Editing a minibinder against an actinomycete alpha/beta hydrolase

The starting design was a helical minibinder of 84 residues, set against an alpha/beta hydrolase from Actinomycetes. Nothing was measured in a laboratory: every structure and every effect on binding is a computed prediction.

Target sequence: MATPGSRPQSVTQFNPIKPNLMGRCLMRFLAVHGGCHGAWAWDFVKPEMAKLGHEMVAVDLPGHGNRIDETATLESYRKAVVELMEPGDVLVGHSSGCVIAILAANEQPDLVSHLCLVAGILPVEGMPLAFERESADPGAGEDLHAENGAKLETYMRMTEGGEAFYFERPGAVAAFHNDCSEDLIDWVFPKLVPEPLAPLSVPVSVPNFWKQHDLSRSFIMGLRDTTCFPAMARLQAERLGVVPLEIDAGHSPWLSRPAEFARLLVAATKTKPVGPLVSTSLHATPEQTEAPAV

Starting binder sequence: MKKKKKDKSSFNEFLFRLFTVFDAVAGNEKLREAVKSFFKKEPRDDKEALEDFVEELEEILEGNPKVEEKLEDLKEVVEEYYEE

In silico complex, binder last:
Amino acid sequence: MATPGSRPQSVTQFNPIKPNLMGRCLMRFLAVHGGCHGAWAWDFVKPEMAKLGHEMVAVDLPGHGNRIDETATLESYRKAVVELMEPGDVLVGHSSGCVIAILAANEQPDLVSHLCLVAGILPVEGMPLAFERESADPGAGEDLHAENGAKLETYMRMTEGGEAFYFERPGAVAAFHNDCSEDLIDWVFPKLVPEPLAPLSVPVSVPNFWKQHDLSRSFIMGLRDTTCFPAMARLQAERLGVVPLEIDAGHSPWLSRPAEFARLLVAATKTKPVGPLVSTSLHATPEQTEAPAV
Amino acid sequence: MKKKKKDKSSFNEFLFRLFTVFDAVAGNEKLREAVKSFFKKEPRDDKEALEDFVEELEEILEGNPKVEEKLEDLKEVVEEYYEE
Repeated sequence: MATPGSRPQSVTQFNPIKPNLMGRCLMRFLAVHGGCHGAWAWDFVKPEMAKLGHEMVAVDLPGHGNRIDETATLESYRKAVVELMEPGDVLVGHSSGCVIAILAANEQPDLVSHLCLVAGILPVEGMPLAFERESADPGAGEDLHAENGAKLETYMRMTEGGEAFYFERPGAVAAFHNDCSEDLIDWVFPKLVPEPLAPLSVPVSVPNFWKQHDLSRSFIMGLRDTTCFPAMARLQAERLGVVPLEIDAGHSPWLSRPAEFARLLVAATKTKPVGPLVSTSLHATPEQTEAPAV
Repeated sequence: MKKKKKDKSSFNEFLFRLFTVFDAVAGNEKLREAVKSFFKKEPRDDKEALEDFVEELEEILEGNPKVEEKLEDLKEVVEEYYEE
């Protein structure tokens, strides 16, 4: 007789998983994509996770992927994640998807065994996502995008009606895929969709999340990330109360280095916080500068 | 000389231009308080509200060469909301 609430025996029909060969428990990773992307972002990571004995389930947020025709709001984003959550999930956010993962963890903290933030940002309580910057090096992101062949404001466009923005190819490469081969860029670029502006302009409130100081959690940063650049990423990890895990990749390690990234996701579940969650910004003023991290 | 009237796309353009300003700056407490105050207003797509907010940003970001042109662009969007 099967027990209630048991996880599925077969997660993908692959059957490559041998859960006890290495003395490991099967983990379920619920992955939340960032702006302009979709559940397909994880397509190269999923088989690598399966080789490691773990399941990955990818979310499509409303307005993205297979849910392109649905209305995008912070509420609908949160619901899309929460409705797929199962007890014991490792919740993974990428970039702006980190905020959405945190919204879900704020509502259902007891379902989350570990929170992993990848190349991302923490909300500041009461601030809209789009209008908070925590950086000791003003303009560093703009300079990095220019060094990769595009200033984002030059290649970033509004849709007709102004409800979303999108990137032309040089902008998408500079912001998202700066370390990817031309073949990978040709694969990912046609899949990108306009990013709805409205959810980015709504103040974020996650008061329950800031109390979860014992929540097992991690941060993965890309050393060549042009959007969540290293100096910014280290401040985010400090607010998360963790020492970040590093990968020699850009903003999208799930695309450029899927096997290494999958191994790093598994290793990340073993990290413990070294400090509390911090609901407000730590540093950075207009008169303040900080040397780049080594 | 062509003037635009306020509509939903005008406020969306304001928000888009505002995003480009924030992409270019380091955060600070004055900037955060200005943002929180602005996003608490109802309505906040009123011309006077937008003008007041841009003026506050200009004060906070005075002398920052990374954003001077971006702030001028933002002011131009607000002026395009102006109705004769």

The binder met the target mainly through its first two helices. On helix 1, L15, L18, F19 and F22 gathered around target A130 and F131, while F16 lay against target M156, M158 and F165. On helix 2, V35, K36 and F39 covered the target loop bearing M127, P128 and F131. Salt bridges bordered this hydrophobic patch, joining binder D23 to target R133, R32 to target E132, K66 to target D143 and K70 to target E153. Throughout, residues numbered above 100 belong to the target and the rest to the binder.

Round 1. Binding was modelled for K3R+F16Y+N28P+R32K, which hurt it badly compared with the starting design. On helix 1, Y16 made a hydrogen bond to the backbone of target M156 but left F165. On helix 2, K32 lacked arginine's salt bridge to target E132, and in the preceding loop P28 lost target T285. R3 made no lasting contact, and the binder shifted on the target. A hydroxyl may suit the nonpolar site around position 16 poorly, though that edit was not tested alone.

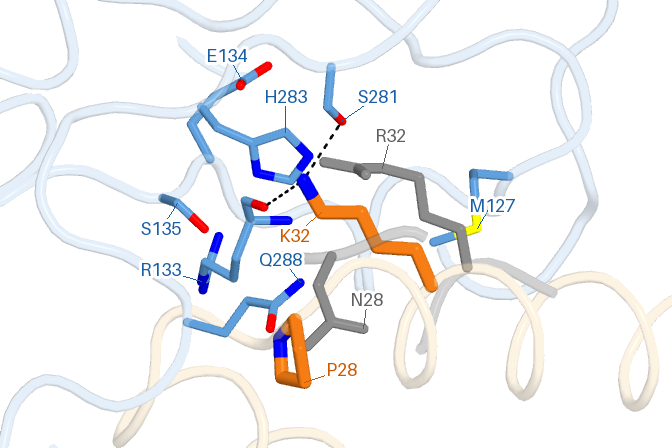
R32K and N28P near target M127, R133 and S281, with old side chains in gray, new ones in orange and target residues in blue. Only one of the repeated predictions is pictured each time, with dashes for its possible hydrogen bonds; the text follows the consensus of the predictions, so the two can differ.

Round 2. L18F+F19Q+K70R was a predicted loss for binding. On helix 1, Q19 exchanged the ring's packing against target A130 and M156 for a hydrogen bond to the A130 backbone, and nearby L15 lost target F131. F18 and R70 kept their predecessors' partners, so the loss of hydrophobic surface at position 19 seemed the likeliest cause.

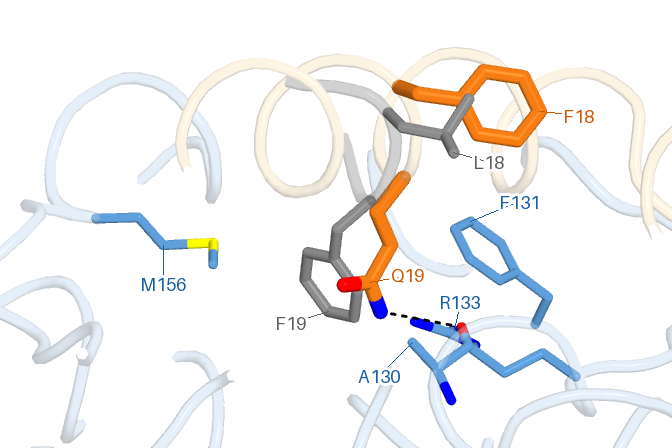
F19Q and L18F beside target A130, F131 and M156.

Round 3. Following L18V+A26S+F39L, the complex showed about the same predicted binding. V18 still reached target F131, while S26 in the loop lost target P138. On helix 2, L39 held target P128 and P203 but gave up F131 and S201. Binder F38 picked up a contact with F131, which may have compensated. The starting design remained the best design so far.

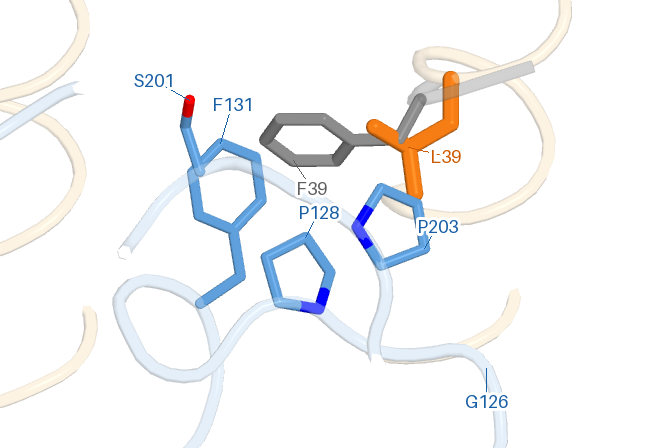
F39L among target P128, F131, S201 and P203.

Round 4. With F16I+G27D+N28D swapped in, the design ended up a far weaker binder in the prediction. It could not be placed reliably on the target, so its new contacts were unknown. The edits removed the ring that had lain against target M156, M158 and F165, and put two negative charges in the loop near target E132 and E134. Poorer packing and charge repulsion were both plausible causes.

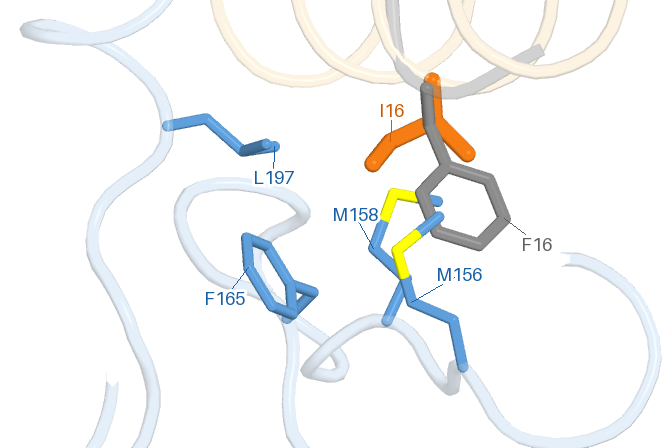
F16I with target M156, M158, F165 and L197.

Round 5. Next came E13G+L18F+F19M+V25I, all on helix 1. It hurt predicted binding to the target. M19 reached target A130, F165 and L200, and F18 stayed on F131, but the binder shifted and F22 lost F131. G13 only grazed target M158, and I25 remained marginal. Glycine may have loosened the helix, or the larger F18 may have crowded its neighbours; the contacts did not single out a cause.

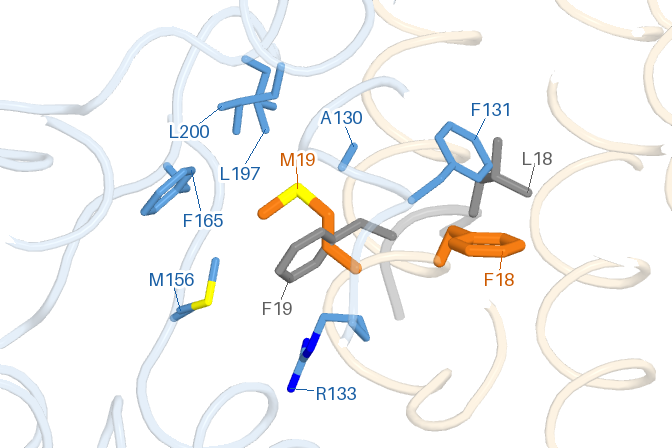
F19M and L18F near target A130, F131, F165 and L200.

Round 6. Binding was computed for F22K+R32T+K66Y, which weakened it. K22 lost both the packing against target F131 and the backbone hydrogen bond to R133. The shorter T32 kept target M127 but reached neither E132 nor S281. In a later loop, Y66 traded its salt bridge for contacts with target P138, G139 and E142, and the binder moved. Replacing a ring with a charge beside F131 was probably part of the cost.

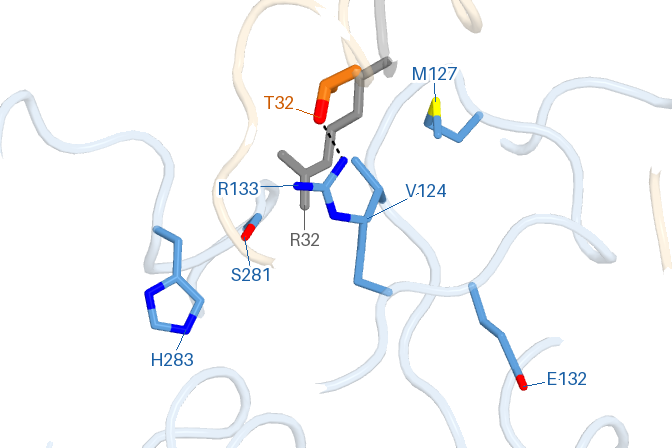
R32T beside target M127, E132 and S281.

Round 7. F22L+A26Q+R32K was a large loss for predicted binding. L22 still touched target F131 but lacked the backbone hydrogen bond to R133. Q26 lay against target R133 and S135 instead of P138. K32 formed a salt bridge with target E134 while giving up M127, E132 and S281. Leucine and lysine preserved hydrophobicity and charge, so the shapes of the ring and of arginine's broad tip may have mattered too.

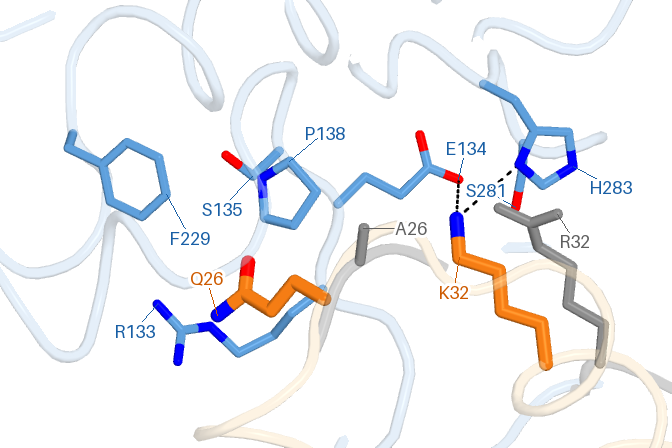
R32K and A26Q near target R133, E134, S135 and P138.

Round 8. Following L15F+F22W+D23G+G27N, the modelled complex showed impaired binding. Both larger side chains on helix 1 found extra partners: F15 added target A130 and L200, and W22 added M127. N27 made hydrogen bonds to the backbone of target R133 and S135. However, G23 lost the salt bridge to R133, and R32 lost its bridge to target E132. Crowding at position 15 or a glycine in the helix may have outweighed the wider packing.

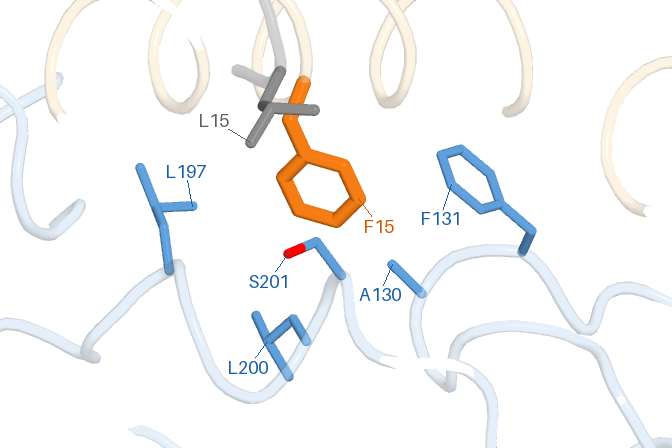
L15F among target A130, F131, L197, L200 and S201.

Round 9. Swapping in F16L+L18F+A24S left a binder predicted to be weaker. L16 kept target M156 and M158 but exchanged F165 for L197, and binder F19 slipped off M156. F18 stayed on target F131, and S24 hardly met the target. Like tyrosine earlier, leucine at position 16 missed F165, suggesting that phenylalanine fitted this site more closely.

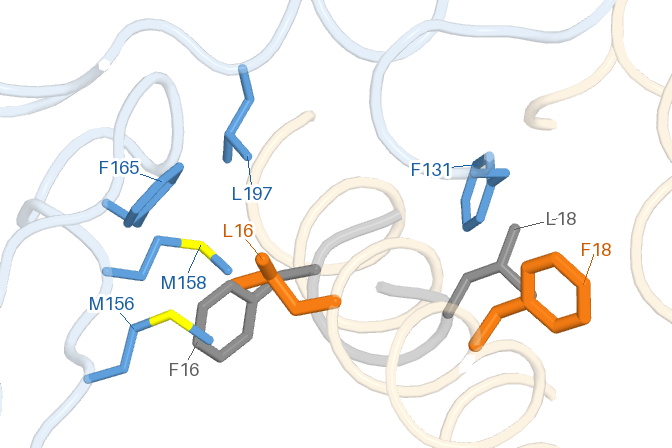
F16L and L18F with target F131, M156, M158 and F165.

Round 10. Consider E13L+F19Y+V25G. It reduced the expected binding to the target. Y19 touched target A130 and F131 but not M156, and neither L13 nor G25 held a lasting contact. Nearby, L15 lost target F131 and F16 lost target F165. The added hydroxyl may have disturbed the hydrophobic cluster, although the glycine could also have weakened helix 1.

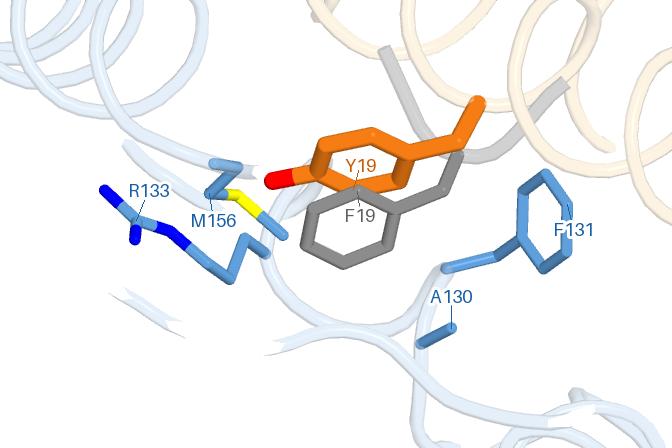
F19Y beside target A130, F131 and M156.

Round 11. Binding was evaluated for E13T+A26Y+K70R, which neither helped nor hurt in the prediction. Each new residue kept the old partner: T13 met target M158, Y26 met P138, and R70 on helix 4 paired with E153. These positions at the rim appeared to accept different side chains. The starting design was still the best design so far.

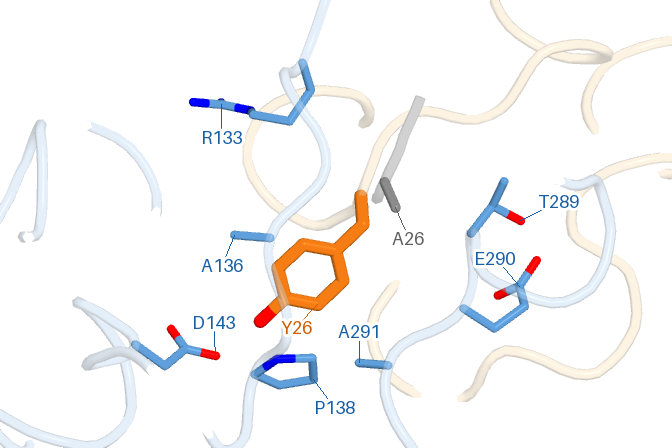
A26Y near target R133, A136 and P138.

Round 12. F19M+F22W+E72K was a predicted gain for binding. On helix 1, flexible M19 fitted against target A130, F131, F165 and L200, and the broad ring of W22 spanned target M127 and F131. K72 on helix 4 had no lasting contact, and R32 lost its salt bridge to target E132. Fuller hydrophobic packing was the likely benefit, but no edit was isolated: F19M and F22W had each appeared, with other companions, in the losses of rounds 5 and 8. All three edits were carried forward in the new best design so far.

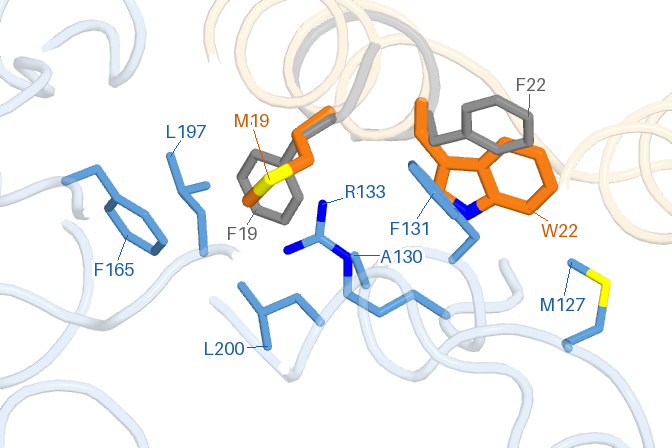
F19M and F22W among target M127, A130, F131, F165 and L200.

Round 13. Following M19A+D23A+G27E+R32K, predicted binding fell far below that of the best design so far. No dependable placement emerged, leaving only the old contacts as a guide. Alanine was presumably too short to fill methionine's place, and A23 could not form the salt bridge to target R133. E27 added charge to a loop position that had only brushed target S135, and K32 replaced an arginine that had engaged target M127, E134 and S281. None of these edits was kept.

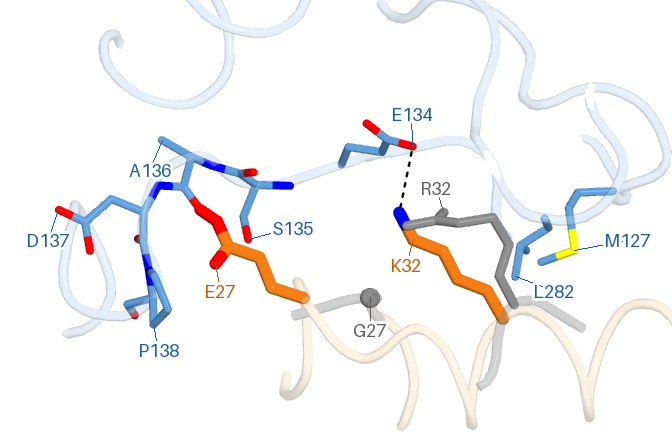
R32K and G27E with target M127, E134 and S135.

Round 14. With S9K+T20L+A26G+R44Y swapped in, the binder ended up stronger in the prediction than the round 12 design. On helix 1, L20 packed against target L152 and E153, where threonine had made no lasting contact, and L15 added target L200. In the loops, G26 traded packing against target P138 for a backbone hydrogen bond to S135, and Y44 made a hydrogen bond to the backbone of target S201. K9 only skimmed target G161, as serine had. The new contacts at the edges plausibly explained the gain, though their shares were unknown, and all four edits were kept.

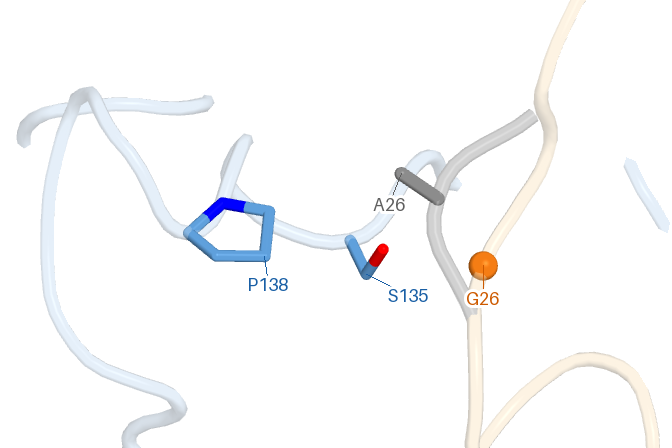
A26G beside target S135 and P138.

The best design overall carried S9K+F19M+T20L+F22W+A26G+R44Y+E72K. It was predicted to bind better than the starting design, and its interface was modelled with confidence.

Final binder sequence: MKKKKKDKKSFNEFLFRLMLVWDAVGGNEKLREAVKSFFKKEPYDDKEALEDFVEELEEILEGNPKVEEKLKDLKEVVEEYYEE

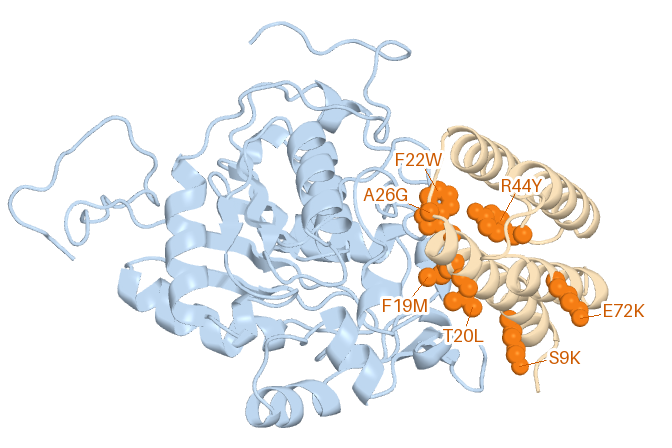
The whole final complex, with the target in pale blue, the binder in pale orange and the side chains that differ from the start as orange spheres.

For this target, the predictions favored a broad hydrophobic face centred on target F131, which binder L15, L18, W22, V35 and F39 surrounded in the final design. They favored phenylalanine at position 16 against target M156, M158 and F165, and a flexible nonpolar methionine at 19 together with a large aromatic ring at 22. Arginine at 32 stayed against target M127 and S281; every set that replaced it fared worse, although its salt bridge to E132 was dispensable. At the edges, the favored combination had leucine at 20, glycine at 26 and tyrosine at 44, while retaining N12 by target G162 and a positive charge at 70 opposite target E153.

The predictions argued against polar or very small side chains at 19, losing the ring at 22, and replacing F16 or R32. Sets that included L18F, changed D23 or G27, or put glycine within helix 1 also did poorly. Because edits always came in groups, these preferences are best read as applying to combinations rather than to single residues.